A minibinder against a PAS domain-containing protein from Limimaricola

The binder covers a patch of this PAS domain-containing protein where helices and loops flank a few strands, forming a hydrophobic center with a polar, arginine-rich rim. All structures and outcomes here are model predictions, and none has been checked by experiment.

Target sequence: MTMRNEQSRTASDAASRIAQFETYWRGLVRHGRPPARGRIEPGRIGDALPGAFVIDRVAPGQARLRIAGQSLCDLAGGEARGLPLSRLFTARAQARLADLLEHGFGAKVPLQARLQVQGRAAGWLLLLPLRPEPGAAPQMIGALLHDLLPGRARRFGFAGPVRIGAPTAPAHAPTPRLRLVVDNDPPQPVA

Starting binder, 63 residues: PPSPEQRRRDLRKTRAYMRALRELRELRDRQGRLTPAEQRRYSHADYMVWVLAIEHPDWSFID

The two are predicted to dock like this:
């Protein structure tokens, strides 16, 4: 339990950690393709690591945690590995979460969403595609960062628009959909 | 097949992974009451699980 006023710093710190993690991931994209899982160095994830995870797609709209930082275990009330990612979300959020997962896995684009608990903004979800391995389920690496006090299981809802980044967009990306924010372009793809 | 040197490295990594998991389980029970040194151990163990699990996809199912 921190003695500091975490609310005055949490949005800035969490948003900065999310942006730094996404920037790191973008630096690993080559020729428009997401990085292989083995290219990820956990030390470069930095202060986001306790909320970081790797998920497998196990069915349409469904993903399970394969690596889960200890903040996720706290949210789950125990070991989070093997649990569906949906376990951290409210029943009302399930359909939107499923759509986000399918979009991230299918289009191989990064996704960022603001989260809420009981109507109050309370965290961020980041989903970053990984290069598929032959014969294996598609994977994403990501983070769920929040400013909730430790030691209580929580379920999140969504608190606003989803930002969708493009892994390969040229310098002048096409006009995005109303809710889409396009980040800096990665290097061009290799054939 | 892996060399004897590779097998020794893999055994050391497996032991480190299991040690980190035990450390996390032990310290999680006292979350909120950890000393600064214990908090550093907790964070280090979390990091080690990450490093070893990302290199070894099949270890994600080891408990």
């Amino acid at each position: 339990m921190t003695m500091r006023n975490e609310q005055s710093r949490t949005a800035s710190d969490a948003a900065s950690r999310i942006a730094q993690f996404e920037t790191y991931w973008r630096g690993l994209v080559r020729h428009g393709r997401p990085p292989a899982r083995g290219r990820i160095e956990p030390g470069r994830i930095g202060d986001a690591l306790p909320g970081a995870f790797v998920i497998d797609r196990v069915a349409p709209g469904q993903a399970r945690l394969r690596i889960a930082g200890q903040s996720l275990c706290d949210l789950a009330g125990g070991e989070a590995r093997g649990l569906p990612l949906s376990r951290l979300f409210t029943a009302r959020a399930q359909a939107r979460l499923a759509d986000l997962l399918e979009h991230g896995f299918g289009a191989k684009v990064p996704l960022q969403a603001r989260l809420q608990v009981q109507g109050r903004a309370a965290g961020w979800l980041l989903l970053l595609p990984l290069r598929p391995e032959p014969g294996a389920a598609p994977q994403m690496i990501g983070a769920l960062l929040h400013d909730l006090l430790p030691g209580r299981a929580r379920r999140f809802g969504f608190a606003g628009p989803v930002r969708i980044g493009a892994p390969t967009a040229p310098a002048h990306a096409p006009t995005p959909r109303l809710r889409l924010v396009v980040d800096n372009d990665p290097p061009q793809p290799v054939a | 097949p892996p060399s004897p040197e590779q097998r020794r490295r893999d055994l050391r990594k497996t032991r480190a992974y299991m040690r980190a998991l035990r450390e996390l389980r032990e310290l999680r029970d006292r979350q909120g009451r950890l000393t600064p040194a214990e908090q550093r151990r907790y964070s280090h163990a979390d990091y080690m699980v990450w490093v070893l699990a990302i290199e070894h996809p099949d270890w994600s199912f080891i408990d």

The binder's second helix crosses the patch, setting its W50 among target P42, L49, A52, F53, V54, I67 and I141. Its first helix passes target Q70, and its tail meets target R66 and R81. Each design is compared with the parent, the best binder so far, and every swap is in the binder.

1. A53→V and F61→T come together. A53 packs against target I67 and hydrogen-bonds through its backbone to target R37, while F61 rests on target R66. With both applied, binding is predicted to weaken, and the parent stays. No reliable pose emerges. Valine may crowd a tight spot, or threonine may cover the arginine poorly; the two cannot be separated.

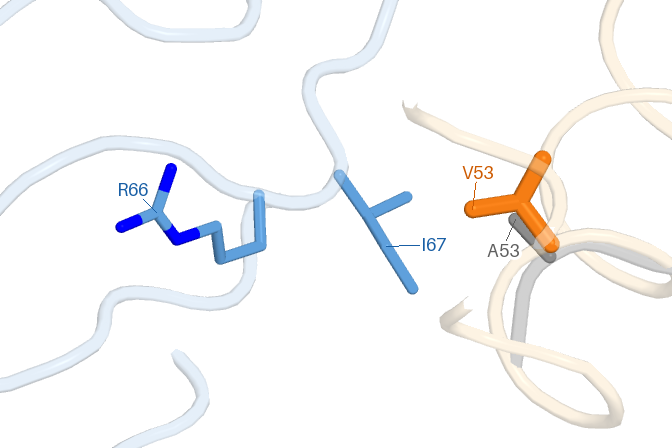
A53→V laid onto the parent's pose near target R66 and I67, with the old side chain gray, the new one orange and target residues blue. In every panel, a dashed line is a polar contact in that particular model; the description keeps to bonds found in a majority of the models.

2. M18→R changes a first-helix residue with no steady hold on the target. This one flags a possible affinity gain in the model and becomes the parent. The arginine finds no lasting partner either, so the contacts leave the gain unexplained.

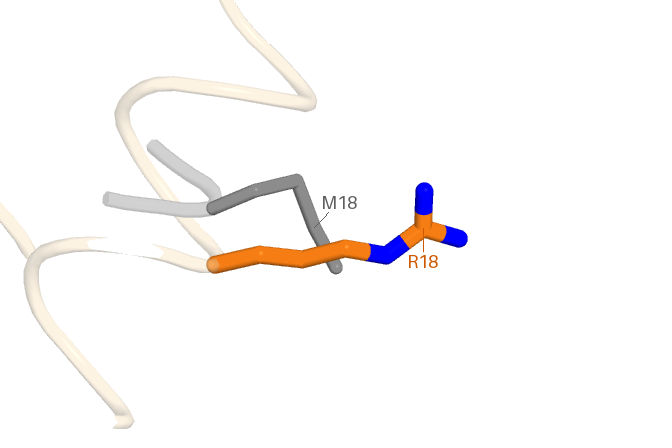
M18→R, with no target residue close enough to draw.

3. Y17→F removes the hydroxyl from a ring that, in this parent, only grazes target R81. With phenylalanine here, the complex is expected to be about as stable as before, and the parent is kept. The faint contact disappears, which suggests it contributes little.

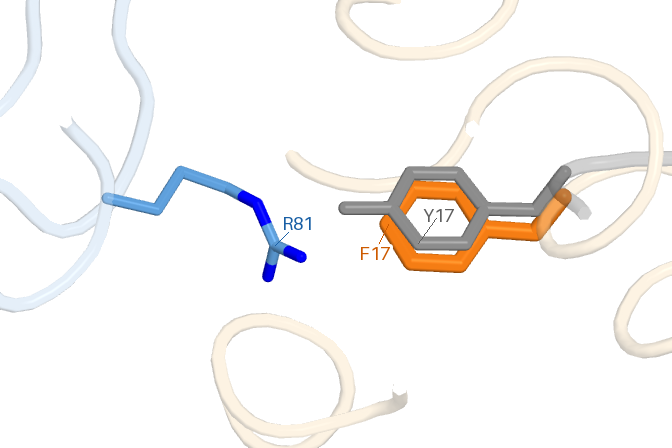
Y17→F beside target R81.

4. Q31→V replaces a glutamine that brushes target D74 and P150. Predicted binding stays essentially unchanged, as does the parent. Valine settles against P150, a reasonable nonpolar match, but apparently too peripheral to matter.

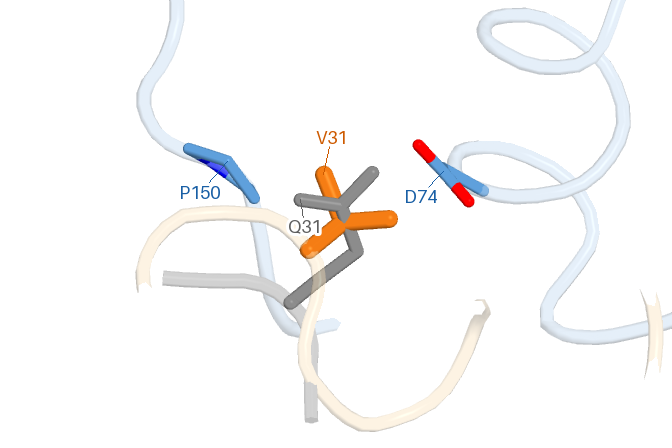
Q31→V near target D74 and P150.

5. D46→K reverses the charge of a second-helix residue that lies against target Q70 and hydrogen-bonds to its backbone. The prediction is a large loss of affinity, so aspartate stays. The binder has no dependable placement. A carboxylate can accept a hydrogen bond from a backbone NH and lysine cannot, which may be the trouble.

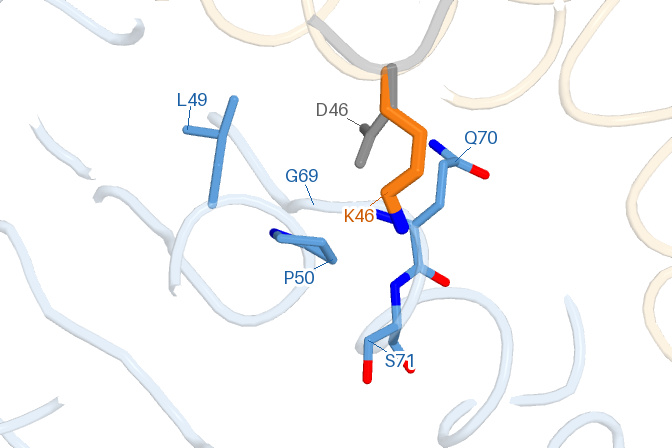
D46→K laid onto the parent's pose by target L49, P50, G69, Q70 and S71.

6. Q31→T is another swap of the glutamine that skims target D74 and P150. The complex is expected to be less stable, and the swap is dropped. The pose becomes uncertain. Valine is similarly branched and was tolerated, so shape is an unlikely cause; threonine's hydroxyl may suit the proline less well, though the contacts cannot show this.

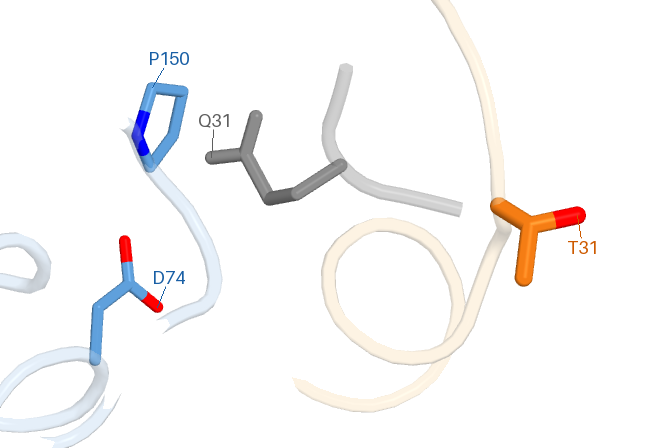
Q31→T laid onto the parent's pose near target D74 and P150.

7. R28→Y is paired with A53→L. R28 hydrogen-bonds to target Q70, and A53 touches target I67 and R37. Binding should weaken sharply, by prediction, and neither swap is kept. No convincing pose remains. Both designs that enlarge A53 fare badly, hinting at limited room, but each carries a second swap that could be responsible.

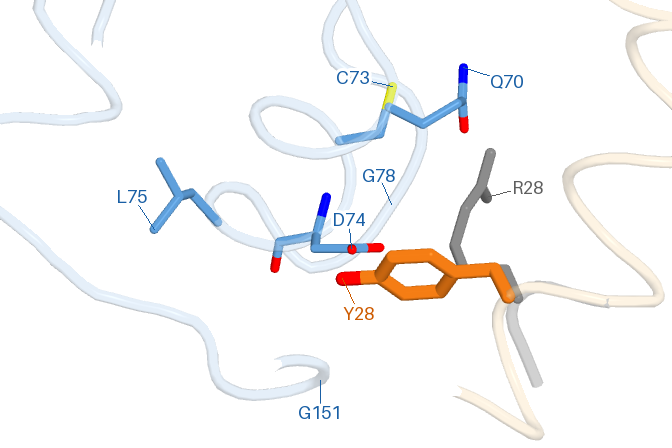
R28→Y laid onto the parent's pose among target Q70, C73, D74, L75, G78 and G151.

8. D46→E adds one methylene to the acid that contacts target Q70 and its backbone. The model points to a large affinity gain, making this the new parent. Glutamate keeps the backbone bond and also packs against target P50. Binder Y42 picks up a hydrogen bond to Q70, while binder Y47 leaves target L49. The extra reach probably lets the carboxylate sit comfortably while its stem fills the gap.

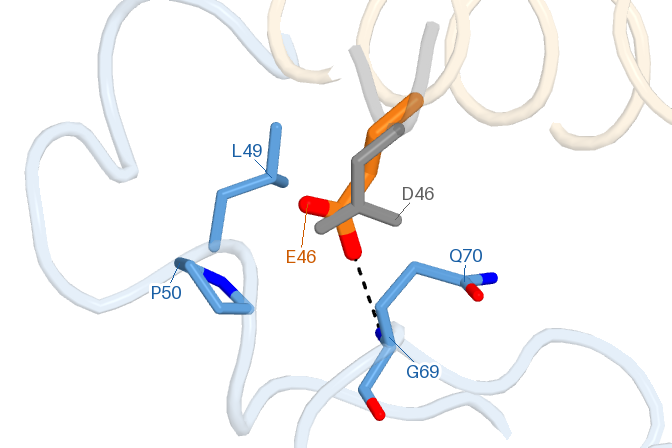
D46→E with target L49, P50, G69 and Q70.

9. T14→Y arrives with W59→F. T14, in the first helix, has no regular target contact, and W59, in the third, just skirts target R81. With both, the complex is predicted to be more stable, and both are carried forward. Neither new ring touches the target steadily, so the interface offers no explanation and neither swap can take the credit alone.

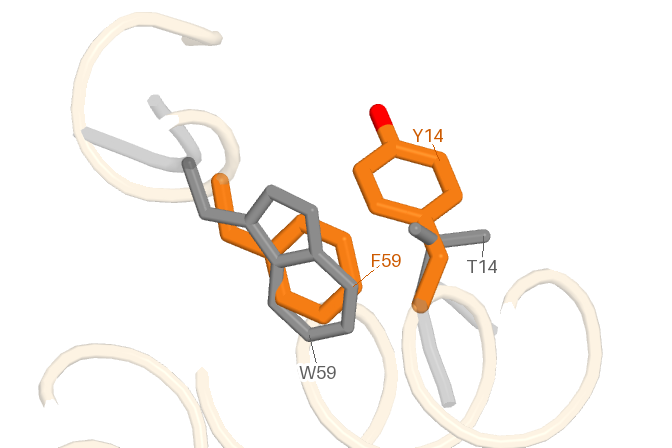
W59→F and T14→Y, with no target residue near enough to show.

10. P36→V and Y47→F both alter the second helix. P36 has no consistent target partner, whereas Y47 leans on target P42. When the pair is applied, binding is expected to weaken greatly, so the parent stands. The binder's position is no longer well defined. The proline may help start the helix, or the tyrosine hydroxyl may matter more than its contacts suggest.

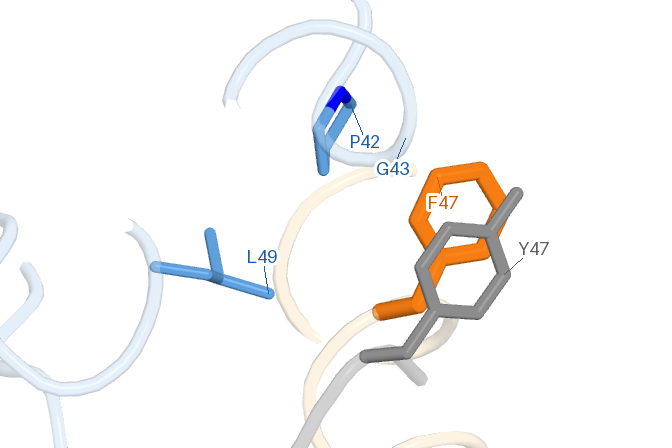
Y47→F laid onto the parent's pose by target P42, G43 and L49.

11. D63→N neutralizes the side chain of the last residue, which forms a salt bridge with target R81. The forecast is little change in affinity, and aspartate is retained. The bridge goes, while binder I54 gains a backbone hydrogen bond to target R37. An ion pair on a loose terminus may be worth little, or the new bond may compensate.

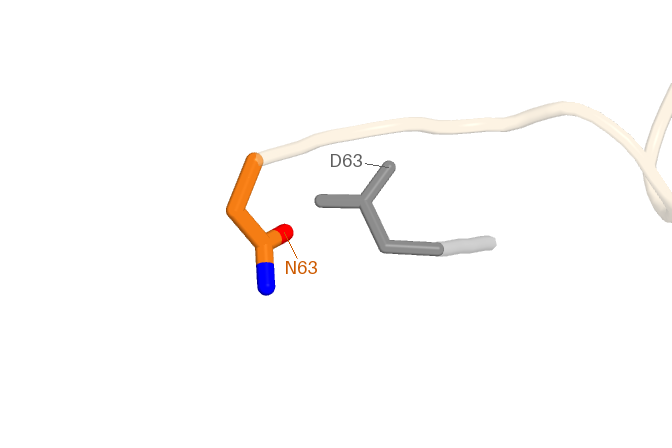
D63→N, with the old binder laid onto the new pose and no target residue within drawing range.

12. R33→D flips a charge in a binder loop that makes no steady target contact. The modelled complex is about as stable as before, and the parent carries on. Aspartate is equally unengaged, as would fit a position facing solvent.

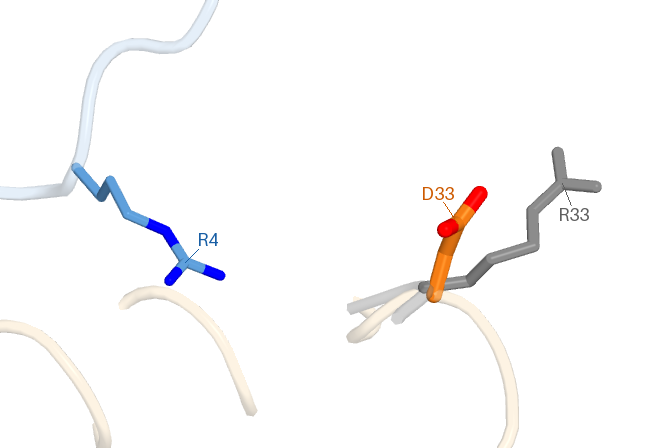
R33→D with target R4.

13. R30→A trims a first-helix arginine that has no stable target partner. Binding is predicted to strengthen greatly, and this becomes the parent. Alanine makes no contact itself, but binder Y14 now hydrogen-bonds to target R81, and binder R18 forms a salt bridge with target E79. Binder L21 takes over from L24 against target Q70, and binder I54 stops packing on target R37. The effect looks indirect, perhaps a reseating of the first helix.

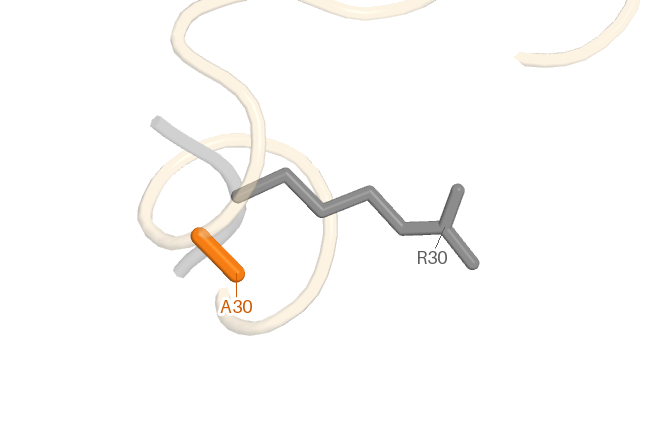
R30→A, with the old binder laid onto the new pose and no target residue close enough to appear.

14. R18→F replaces the arginine that now pairs with target E79 but also lies near the like charge of target R81. Affinity is predicted to hold roughly level, so arginine stays. The ring packs against both target residues. New packing and relief from repulsion plausibly offset the lost salt bridge.

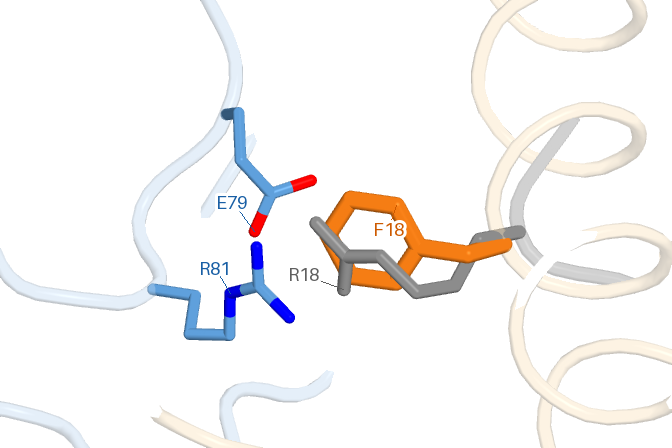
R18→F beside target E79 and R81.

15. E46→V puts a short, nonpolar side chain where glutamate packs on target G69 and Q70 and bonds to the Q70 backbone. The complex is expected to be far less stable, and glutamate is kept. Valine hardly reaches Q70, and a new backbone bond from binder S60 to target R81 does not make up the difference. The site seems to need both reach and a hydrogen-bond acceptor.

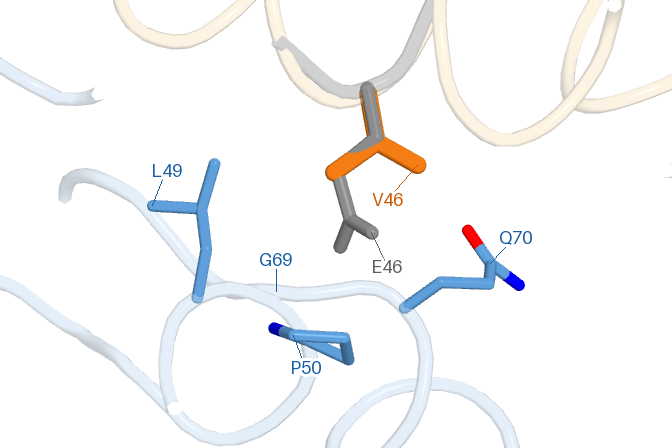
E46→V near target L49, P50, G69 and Q70.

16. E46→R gives a long, positive side chain to the same position against target G69 and Q70. Modelled binding weakens sharply, leaving the parent in place. No trustworthy pose is found. As with lysine, length without a carboxylate appears insufficient.

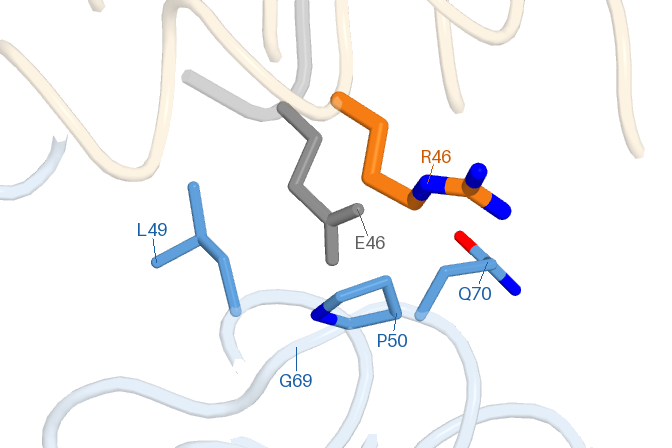
E46→R laid onto the parent's pose by target L49, P50, G69 and Q70.

17. Y14→Q replaces the tyrosine that hydrogen-bonds to target R81. The model signals a loss of affinity, so tyrosine remains. Glutamine makes no lasting contact, and binder R18 loses target E79. Binder L24 displaces L21 at target Q70, binder R28 bonds to Q70, and binder I54 returns to target R37. This largely undoes the shift seen with R30→A, suggesting that tyrosine helps hold that arrangement.

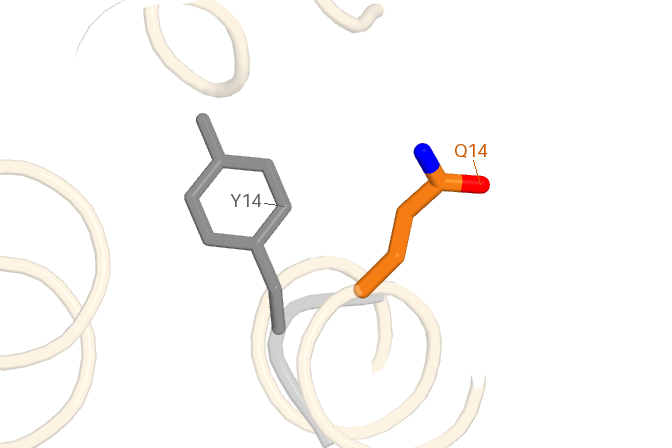
Y14→Q, with the old binder laid onto the new pose and no target residue near enough to draw.

The best design overall is design 13, carrying T14→Y, M18→R, R30→A, D46→E and W59→F. It has a confidently modelled interface and is predicted to bind far better than the start.

Final binder: PPSPEQRRRDLRKYRAYRRALRELRELRDAQGRLTPAEQRRYSHAEYMVWVLAIEHPDFSFID

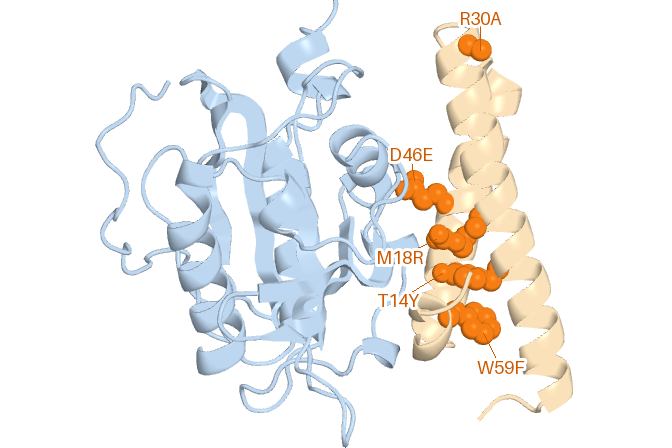
The whole final complex, with the target pale blue, the binder pale orange and side chains that differ from the start as orange spheres.

The predictions favor a binder anchored by its second helix. W50 fills the hydrophobic center, with Y47 and V51 on target P42 and A53 and I54 on target I67. The case for W50, V51 and I54 rests on contacts alone, as none is swapped. The clearest preference is at binder position 46, facing the target Q70 backbone: glutamate does best, aspartate comes next, and lysine, arginine and valine are to be avoided.

On the first helix, the predictions favor tyrosine at 14 for target R81, arginine or phenylalanine at 18 beside target E79, and alanine over arginine at 30. Binder L21 and R25 meet target Q70, and binder R28 pairs with target D74. The tail holds target R66 and R81 largely through backbone bonds and the packing of binder S60 and F61, and its D63 salt bridge appears dispensable. Binder positions 17 and 33 tolerate the swaps tried, but threonine at 31 is disfavored. Enlarging A53 or changing R28, P36, Y47 or F61 calls for caution, although those losses all come from paired swaps.